# Reading a nanobody interface on a YCII-related protein

The target is a YCII-related domain-containing protein from Actinomycetota, possibly a single domain of it.

Target sequence: MSSVIEYTMHVKPGQYEIVMEAYVDFADRFGESNPTEDLILVTGDPTAGVIRGIGVFTSGDEALDVVSAGMFVDFRDSVADLLAELPVRVDLDLVHVFVK

Starting nanobody: EVQLQASGGGFVQPGGSLRLSCAASGYTISGRSMGWFRQAPGKEREFVSAIGGRLGGLTYYADSVKGRFTISRDNSKNTVYLQMNSLRAEDTATYYCAPLKFFAPDTKASSIDYWGQGTQVTVSS

Here is the predicted structure of the unmutated complex.
């Protein structure tokens, strides 16, 4: 059953481009190392200072977390001081996708 | 097999310039973040500069080299460069390039999976 992880970061003023560059780089590397991630969307609102990743996974995330945990921790630690608040992870069911 | 070959070091007087090159083989740098590090005698290897592989190639520099060094890349030659201007005695070190897991300010040397051969830069009067 497919699932979705939303990961939201609120960046400090002036740090949006650094964190976005780091996150896009991480997202690609994470996806390359994790065969259960089918799709990643990275969105940003530079005015609000919000960066969000929306990952779609083929199955539950327990095996995923073990394989990729070190890489995620490295990323989280590398940008921690650039965020205005703790990042938020939300786990969701994938209900519907339409692609034209 | 991944290989990273740094070159272009040498002897230079204070105030001089050098351009370092890092040619990669077995590893495609396009789309990947790359960094320069250095190690002076008796010191730990330290971050010098990074260049992103996504979103237009954002650059970042350690405070000690900011304004004097410029990192760049030529993806068609699979090569990263470090232009070093206004060199000082404290820039004397072996310089290394490395692929980064992702773009980050002040990347720790301990997080690097691959180290190529370094090139010696010696700045003396």
């Amino acid at each position: 059953m497919s699932s979705v992880i939303e990961y939201t970061m609120h960046v400090k003023p002036g740090q949006y481009e650094i964190v976005m560059e780091a996150y896009v780089d991480f997202a690609d590397r994470f996806g390359e190392s994790n065969p259960t991630e089918d799709l990643i969307l990275v969105t940003g609102d530079p005015t609000a200072g919000v960066i969000r990743g929306i990952g779609v996974f083929t199955s539950g995330d327990e095996a995923l977390d073990v394989v990729s945990a070190g890489m995620f921790v490295d990323f989280r630690d590398s940008v921690a001081d650039l965020l205005a608040e703790l990042p938020v992870r939300v786990d969701l069911d994938l209900v519907h996708v339409f692609v034209k | 097999e991944v290989q990273l070959q740094a070159s272009g070091g040498g002897f230079v007087q204070p105030g001089g310039s050098l351009r370092l090159s890092c040619a990669a083989s077995g590893y495609t740098i396009s789309g990947r973040s790359m960094g320069w590090f250095r190690q002076a005698p008796g010191k730990e290897r330290e971050f010098v500069s990074a260049i992103g592989g996504r979103l237009g190639g954002l650059t970042y520099y350690a405070d000690s080299v900011k304004g004097r060094f410029t990192i760049s890349r030529d993806n068609s030659k699979n090569t990263v460069y470090l232009q070093m201007n206004s060199l000082r005695a404290e820039d004397t070190a072996t310089y290394y390039c490395a692929p980064l897991k992702f773009f980050a300010p002040d990347t720790k040397a301990s997080s690097i999976d691959y180290w190529g051969q370094g090139t010696q830069v010696t700045v003396s009067s």

The site is helical, spanning the target's Tyr16 to Glu32 and Met71 to Leu82, and mixes acidic and hydrophobic side chains. Numbering runs sequentially along each chain rather than by an antibody scheme. Every structure and every verdict on binding here is a computed prediction, not a measurement. Each round mutates the working design, the best nanobody so far, and is compared with it.

## Round 1: S33T

The binder's Ser33, in CDR1, hydrogen-bonds to the target's Asp25. What does an extra methyl group do?

The variant performs about the same in silico and is not kept. Threonine makes the same bond, so the hydroxyl seems to be what counts.

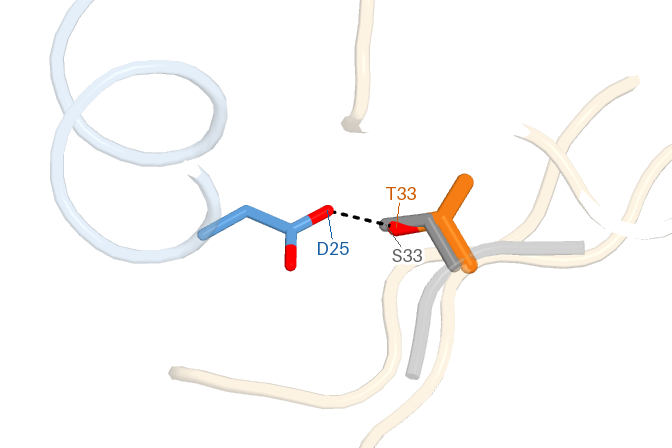
S33T beside the target's Asp25, with the old side chain gray, the new one orange and target residues blue. Dashes in these pictures mark polar contacts in a single prediction; the text follows the consensus of the predictions, so the two can differ.

## Round 2: G56Y

Gly56, in the binder's CDR2, has no steady target contact. How does tyrosine fare there?

It outperforms glycine in silico by a wide margin and joins the working design. Tyr56 packs against the target's Glu17, Met20 and Glu21. Backbone hydrogen bonds to Glu21 form at binder positions 56 to 58, though Arg54 loses its own. The ring probably covers unused helix surface and settles the loop.

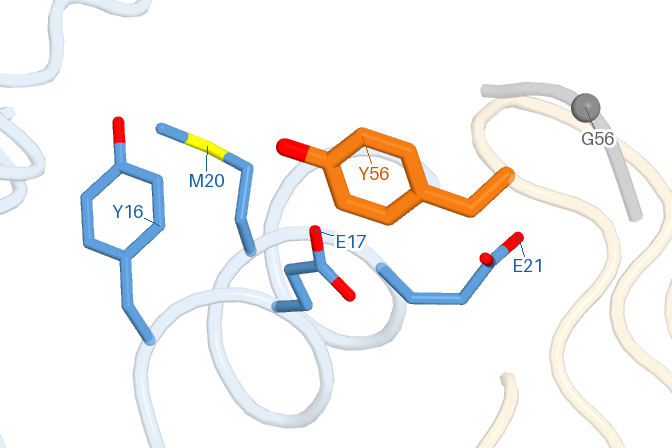
G56Y with the target's Tyr16, Glu17, Met20 and Glu21.

## Round 3: R32S

The binder's CDR1 Arg32 forms a salt bridge with the target's Glu32 but lies against the like-charged Arg29. What happens with serine?

The result is level in silico, and arginine stays. Ser32 makes no steady contact, while the binder's Arg54 gains a salt bridge to the target's Asp25. Losing an attraction and a repulsion together may roughly cancel.

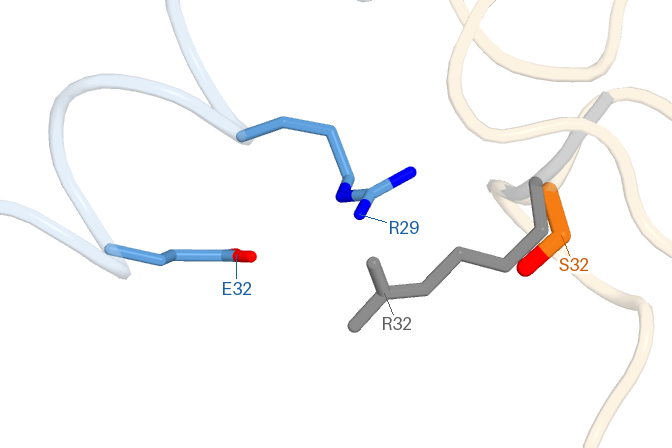
R32S with the target's Arg29 and Glu32.

## Round 4: F103L

In CDR3, the binder's Phe103 rests on the target's Glu21 and makes a backbone hydrogen bond to Asp25. How does leucine compare?

Leucine underperforms in silico and is dropped. It keeps both contacts, but the binder's Leu55 loses its backbone bond to Glu21, and Pro105 leaves the target's Ile18. The cost may lie in these neighboring adjustments.

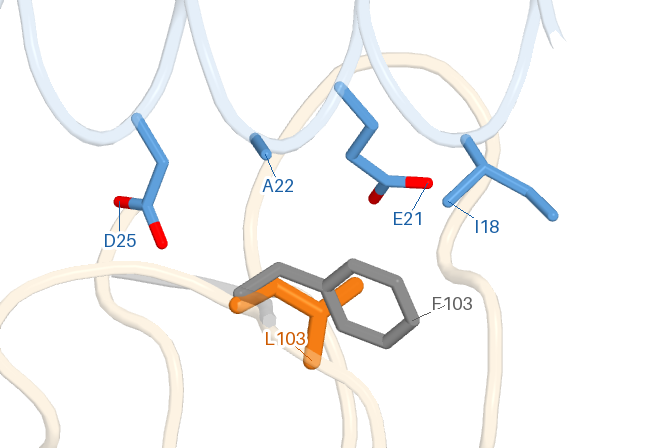
F103L with the target's Ile18, Glu21, Ala22 and Asp25.

## Round 5: R54N

The binder's CDR2 Arg54 packs on the target's Val24 and Asp28, salt-bridges to Asp28 and sits near the positive Arg29. What does neutral asparagine change?

Performance in silico holds about even, so the working design stands. Asn54 still touches Val24 and hydrogen-bonds to Asp28, suggesting that a polar partner suffices without the charge.

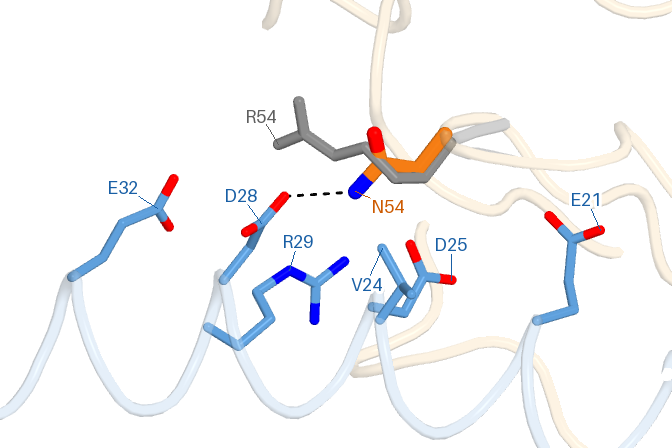
R54N with the target's Glu21, Val24, Asp25, Asp28, Arg29 and Glu32.

## Round 6: F103T+I112V

The binder's Phe103 contacts the target's Glu21 and Asp25, while Ile112, also in CDR3, has no steady contact. What comes of shrinking both?

The pair outperforms the working design in silico and is carried forward. Thr103 only grazes Glu21, Ala22 and Asp25, and Val112 stays clear. The binder's Phe102 gains packing on Ala22, while Arg54 loses packing on Asp28. CDR3 may sit better, but neither mutation can be credited alone.

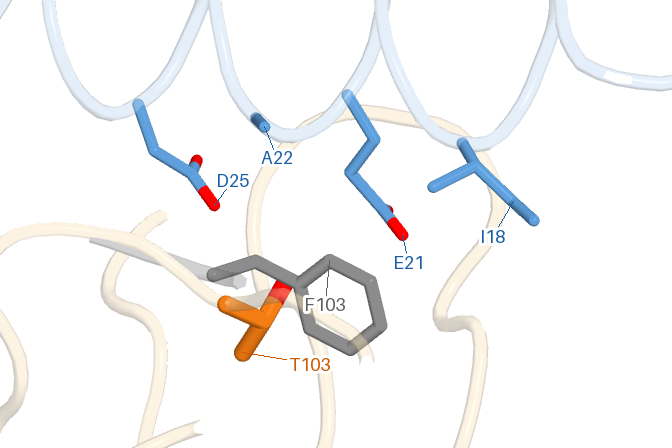
F103T with the target's Ile18, Glu21, Ala22 and Asp25.

## Round 7: G57Y

The binder's Gly57, in CDR2, makes a backbone hydrogen bond to the target's Glu21. How does a ring affect this spot?

The variant underperforms heavily in silico and is discarded. Tyr57 keeps the bond, but the binder's Leu55 loses its packing and backbone bond with Glu21, and Arg54 leaves the target's Val24. Glycine probably permits a loop shape that bulkier residues disturb.

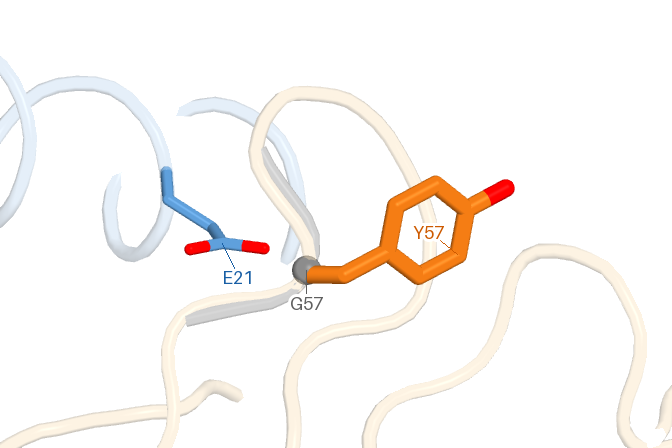
G57Y beside the target's Glu21.

## Round 8: S33K+G52S

The binder's Ser33 bonds to the target's Asp25, and its CDR2 Gly52 just brushes Glu21. What do lysine and serine bring?

Together they underperform in silico and are set aside. Lys33 finds no steady partner despite the acidic surface. Ser52 hydrogen-bonds to Glu21, but the binder's Leu55 and Leu58 lose their backbone bonds to it. The new bond may displace existing ones, though either mutation could be responsible.

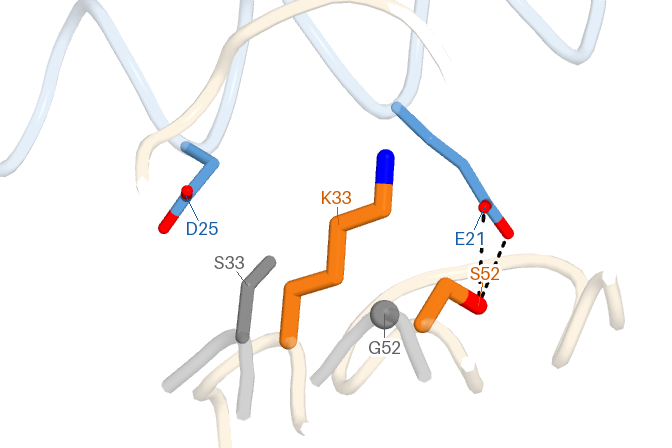
G52S and S33K with the target's Glu21 and Asp25.

## Round 9: G57K+F102L

The binder's Gly57 bonds to the target's Glu21, and its CDR3 Phe102 nestles among Ala22, Phe26, Asp74, Phe75 and Ser78. What follows when both change?

This combination markedly underperforms in silico and is not kept. The nanobody shifts position: Leu102 lands on the target's Ile18 and Leu82, Lys57 has no steady contact, and Ser33 loses Asp25. Removing the ring, altering the CDR2 turn, or both could explain the move.

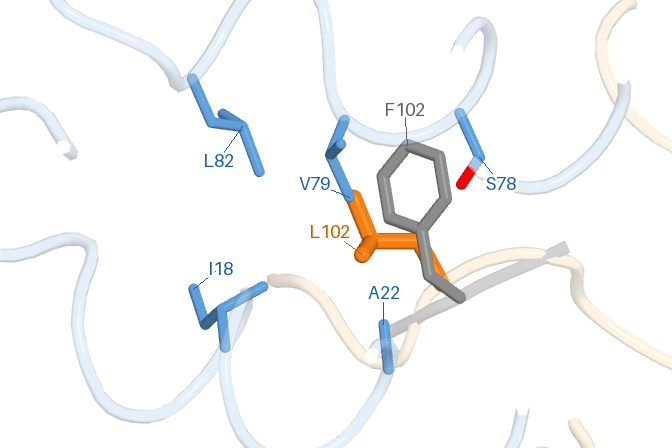
F102L with the target's Ile18, Ala22, Ser78, Val79 and Leu82, the old binder overlaid on the variant's pose.

## Round 10: R32Y

The binder's Arg32 now lies against the target's Arg29 without a steady salt bridge. How does tyrosine do in its place?

Tyrosine outperforms arginine in silico and enters the working design. It packs on Arg29 and hydrogen-bonds to the target's Glu32. New backbone bonds link the binder's Gly31 to Arg29, and Gly53 and Arg54 to Asp25. Like serine, tyrosine removes the repulsion, but it also supplies contacts, which probably makes the difference.

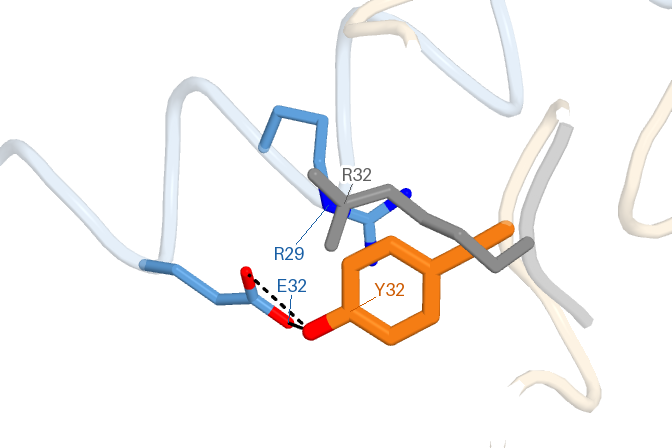
R32Y with the target's Arg29 and Glu32.

## Round 11: L100V+F102L

In CDR3, the binder's Leu100 lightly touches the target's Arg29, and Phe102 fills the patch around Phe26 and Phe75. What do smaller hydrophobic residues do?

They underperform badly in silico, and both are dropped. No reliable binding arrangement emerges. Loss of the aromatic ring is a plausible cause, but Val100 may contribute.

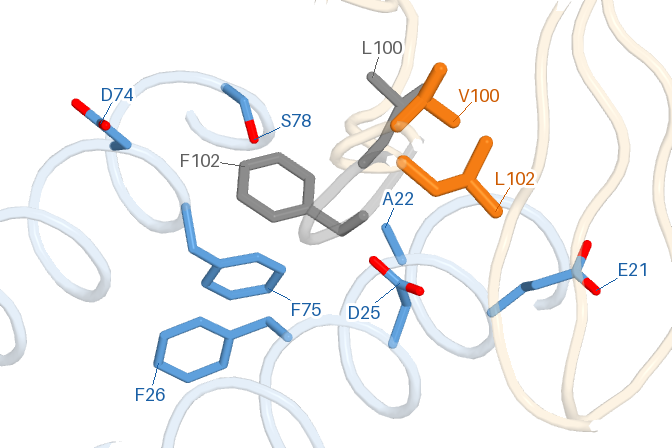
F102L and L100V with the target's Glu21, Ala22, Asp25, Phe26, Asp74, Phe75 and Ser78.

## Round 12: G57Y

The binder's Gly57 still bonds to the target's Glu21. How does tyrosine fare now that Tyr32 is present?

Again it underperforms by a wide margin in silico, and glycine stays. Tyr57 keeps the bond and CDR3 gains contacts, including a salt bridge from Lys101 to the target's Asp74. However, the backbone bonds gained in round 10 disappear, again suggesting a disturbed loop.

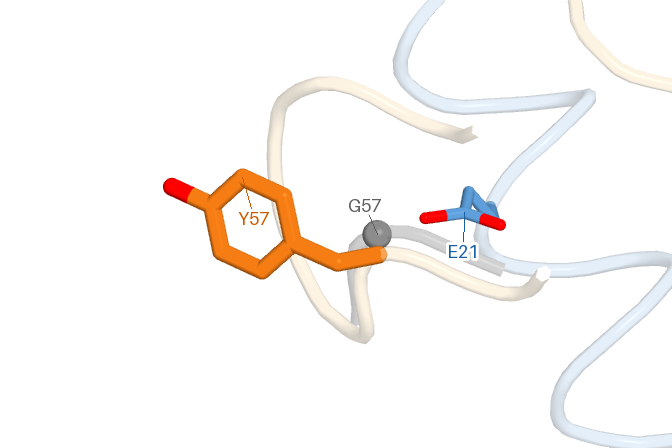
G57Y next to the target's Glu21.

## Round 13: D106S

The binder's Asp106, in CDR3, only skims the target's Ser78. What is the effect of serine?

The variant sharply underperforms in silico and is discarded. Ser106 skims the same residue, yet the binder's Gly31, Gly53 and Arg54 lose their backbone bonds to Arg29 and Asp25 on the target. The local contacts do not explain this.

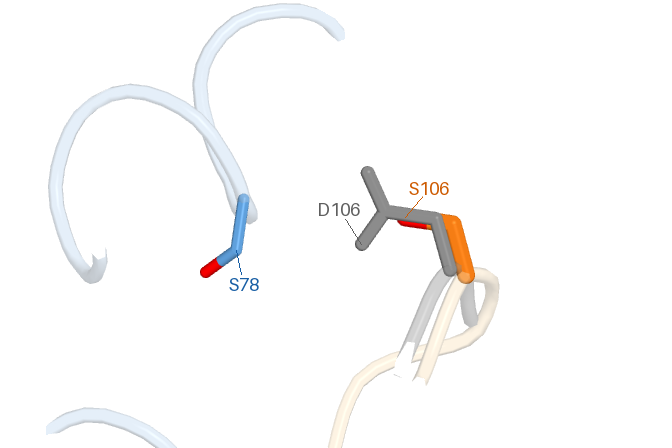
D106S beside the target's Ser78.

## Round 14: D106I

What if the binder's Asp106, at the edge of the target's Ser78, becomes hydrophobic instead?

Isoleucine also underperforms heavily in silico, so aspartate remains. Contact with Ser78 is still marginal. The binder's Arg54 gains a salt bridge to the target's Glu32, but Gly31, Tyr32 and Gly53 lose hydrogen bonds. Since two unlike replacements both cost so much, aspartate may support the shape of CDR3.

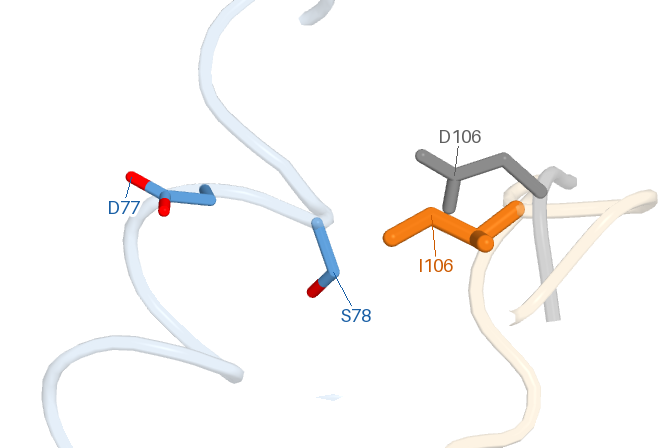
D106I with the target's Asp77 and Ser78.

## Round 15: G52H

The binder's Gly52 lies just within reach of the target's Glu21 and Asp25. What does histidine do there?

It underperforms severely in silico and is not adopted. The nanobody has no dependable placement, perhaps because there is little room for a side chain so close to the helix.

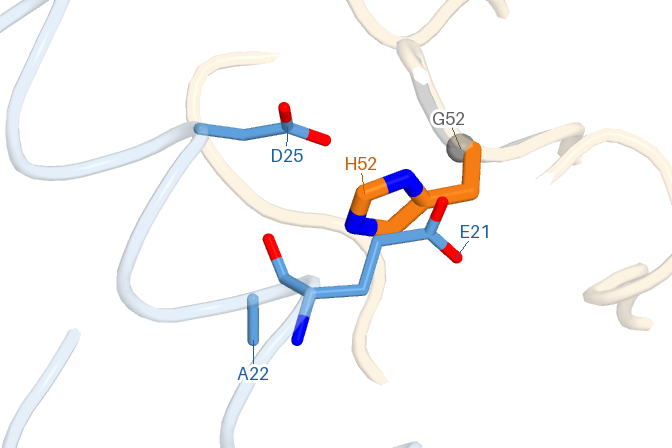
G52H overlaid on the working design's pose, with the target's Glu21, Ala22 and Asp25.

## Round 16: R54G+F102R

The binder's Arg54 contacts the target's Val24, Asp25 and Asp28, while Phe102 sits against Phe26 and Phe75. How do glycine and arginine serve in these places?

The pair greatly underperforms in silico and is dropped, with no convincing complex predicted. Burying a charge among aromatic residues is probably costly, but the loss of side-chain contacts at position 54 may matter too.

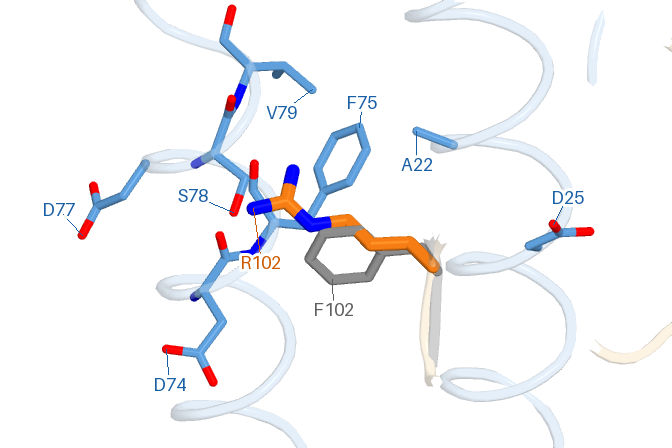
F102R overlaid on the working design's pose, with the target's Ala22, Asp25, Asp74, Phe75, Asp77, Ser78 and Val79.

## Round 17: S33G

The binder's Ser33 offers its hydroxyl to the target's Asp25. What happens without a side chain?

Glycine underperforms by a large margin in silico, and serine stays. The binding geometry becomes uncertain. Given that threonine is tolerated, the missing hydroxyl is the likely cause, though added flexibility could contribute.

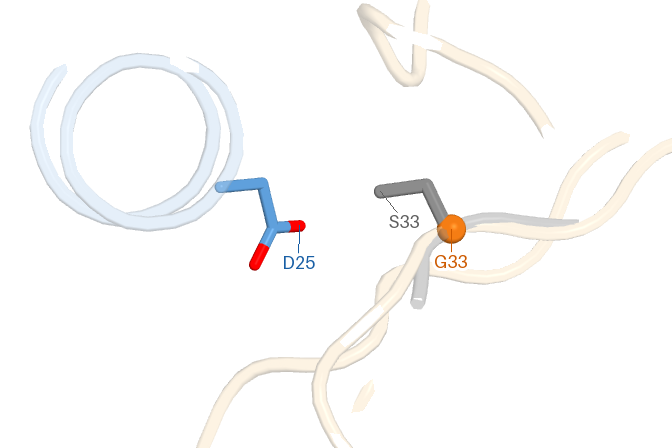
S33G overlaid on the working design's pose, beside the target's Asp25.

## The resulting design

The best design carries R32Y+G56Y+F103T+I112V. It far outperforms the starting nanobody in silico, with a confidently predicted interface.

Final sequence: EVQLQASGGGFVQPGGSLRLSCAASGYTISGYSMGWFRQAPGKEREFVSAIGGRLYGLTYYADSVKGRFTISRDNSKNTVYLQMNSLRAEDTATYYCAPLKFTAPDTKASSVDYWGQGTQVTVSS

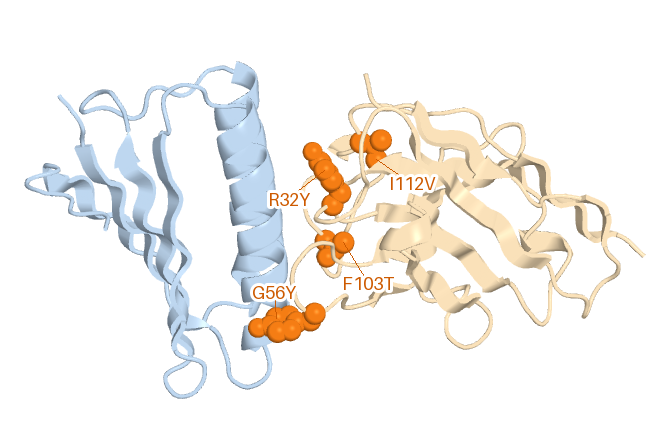
The final complex, with the target pale blue, the binder pale orange and side chains that differ from the start as orange spheres.

## What this target wants

The predictions favor a CDR2 that lays its backbone against the target's Glu21 and Asp25, with Leu55, Tyr56 and Leu58 covering the helix from Glu17 to Val24. Binder position 54 accepts arginine or asparagine opposite Asp28. In CDR1, they favor a small hydroxyl residue at 33 for Asp25, and tyrosine at 32 for Arg29 and Glu32.

In CDR3, Phe102 appears to anchor the binder against the target's Phe26 and Phe75, although it is never changed alone. The binder's Lys101 and Pro105 add packing on either side, and Thr103 is favored in combination with Val112.

The predictions argue against enlarging the binder's Gly52 or Gly57, putting leucine at 103, or replacing Asp106 despite its slight contact. Although the site is acidic, no variant that introduces a positive residue improves predicted binding; aromatic packing and preserved backbone hydrogen bonds appear to matter more.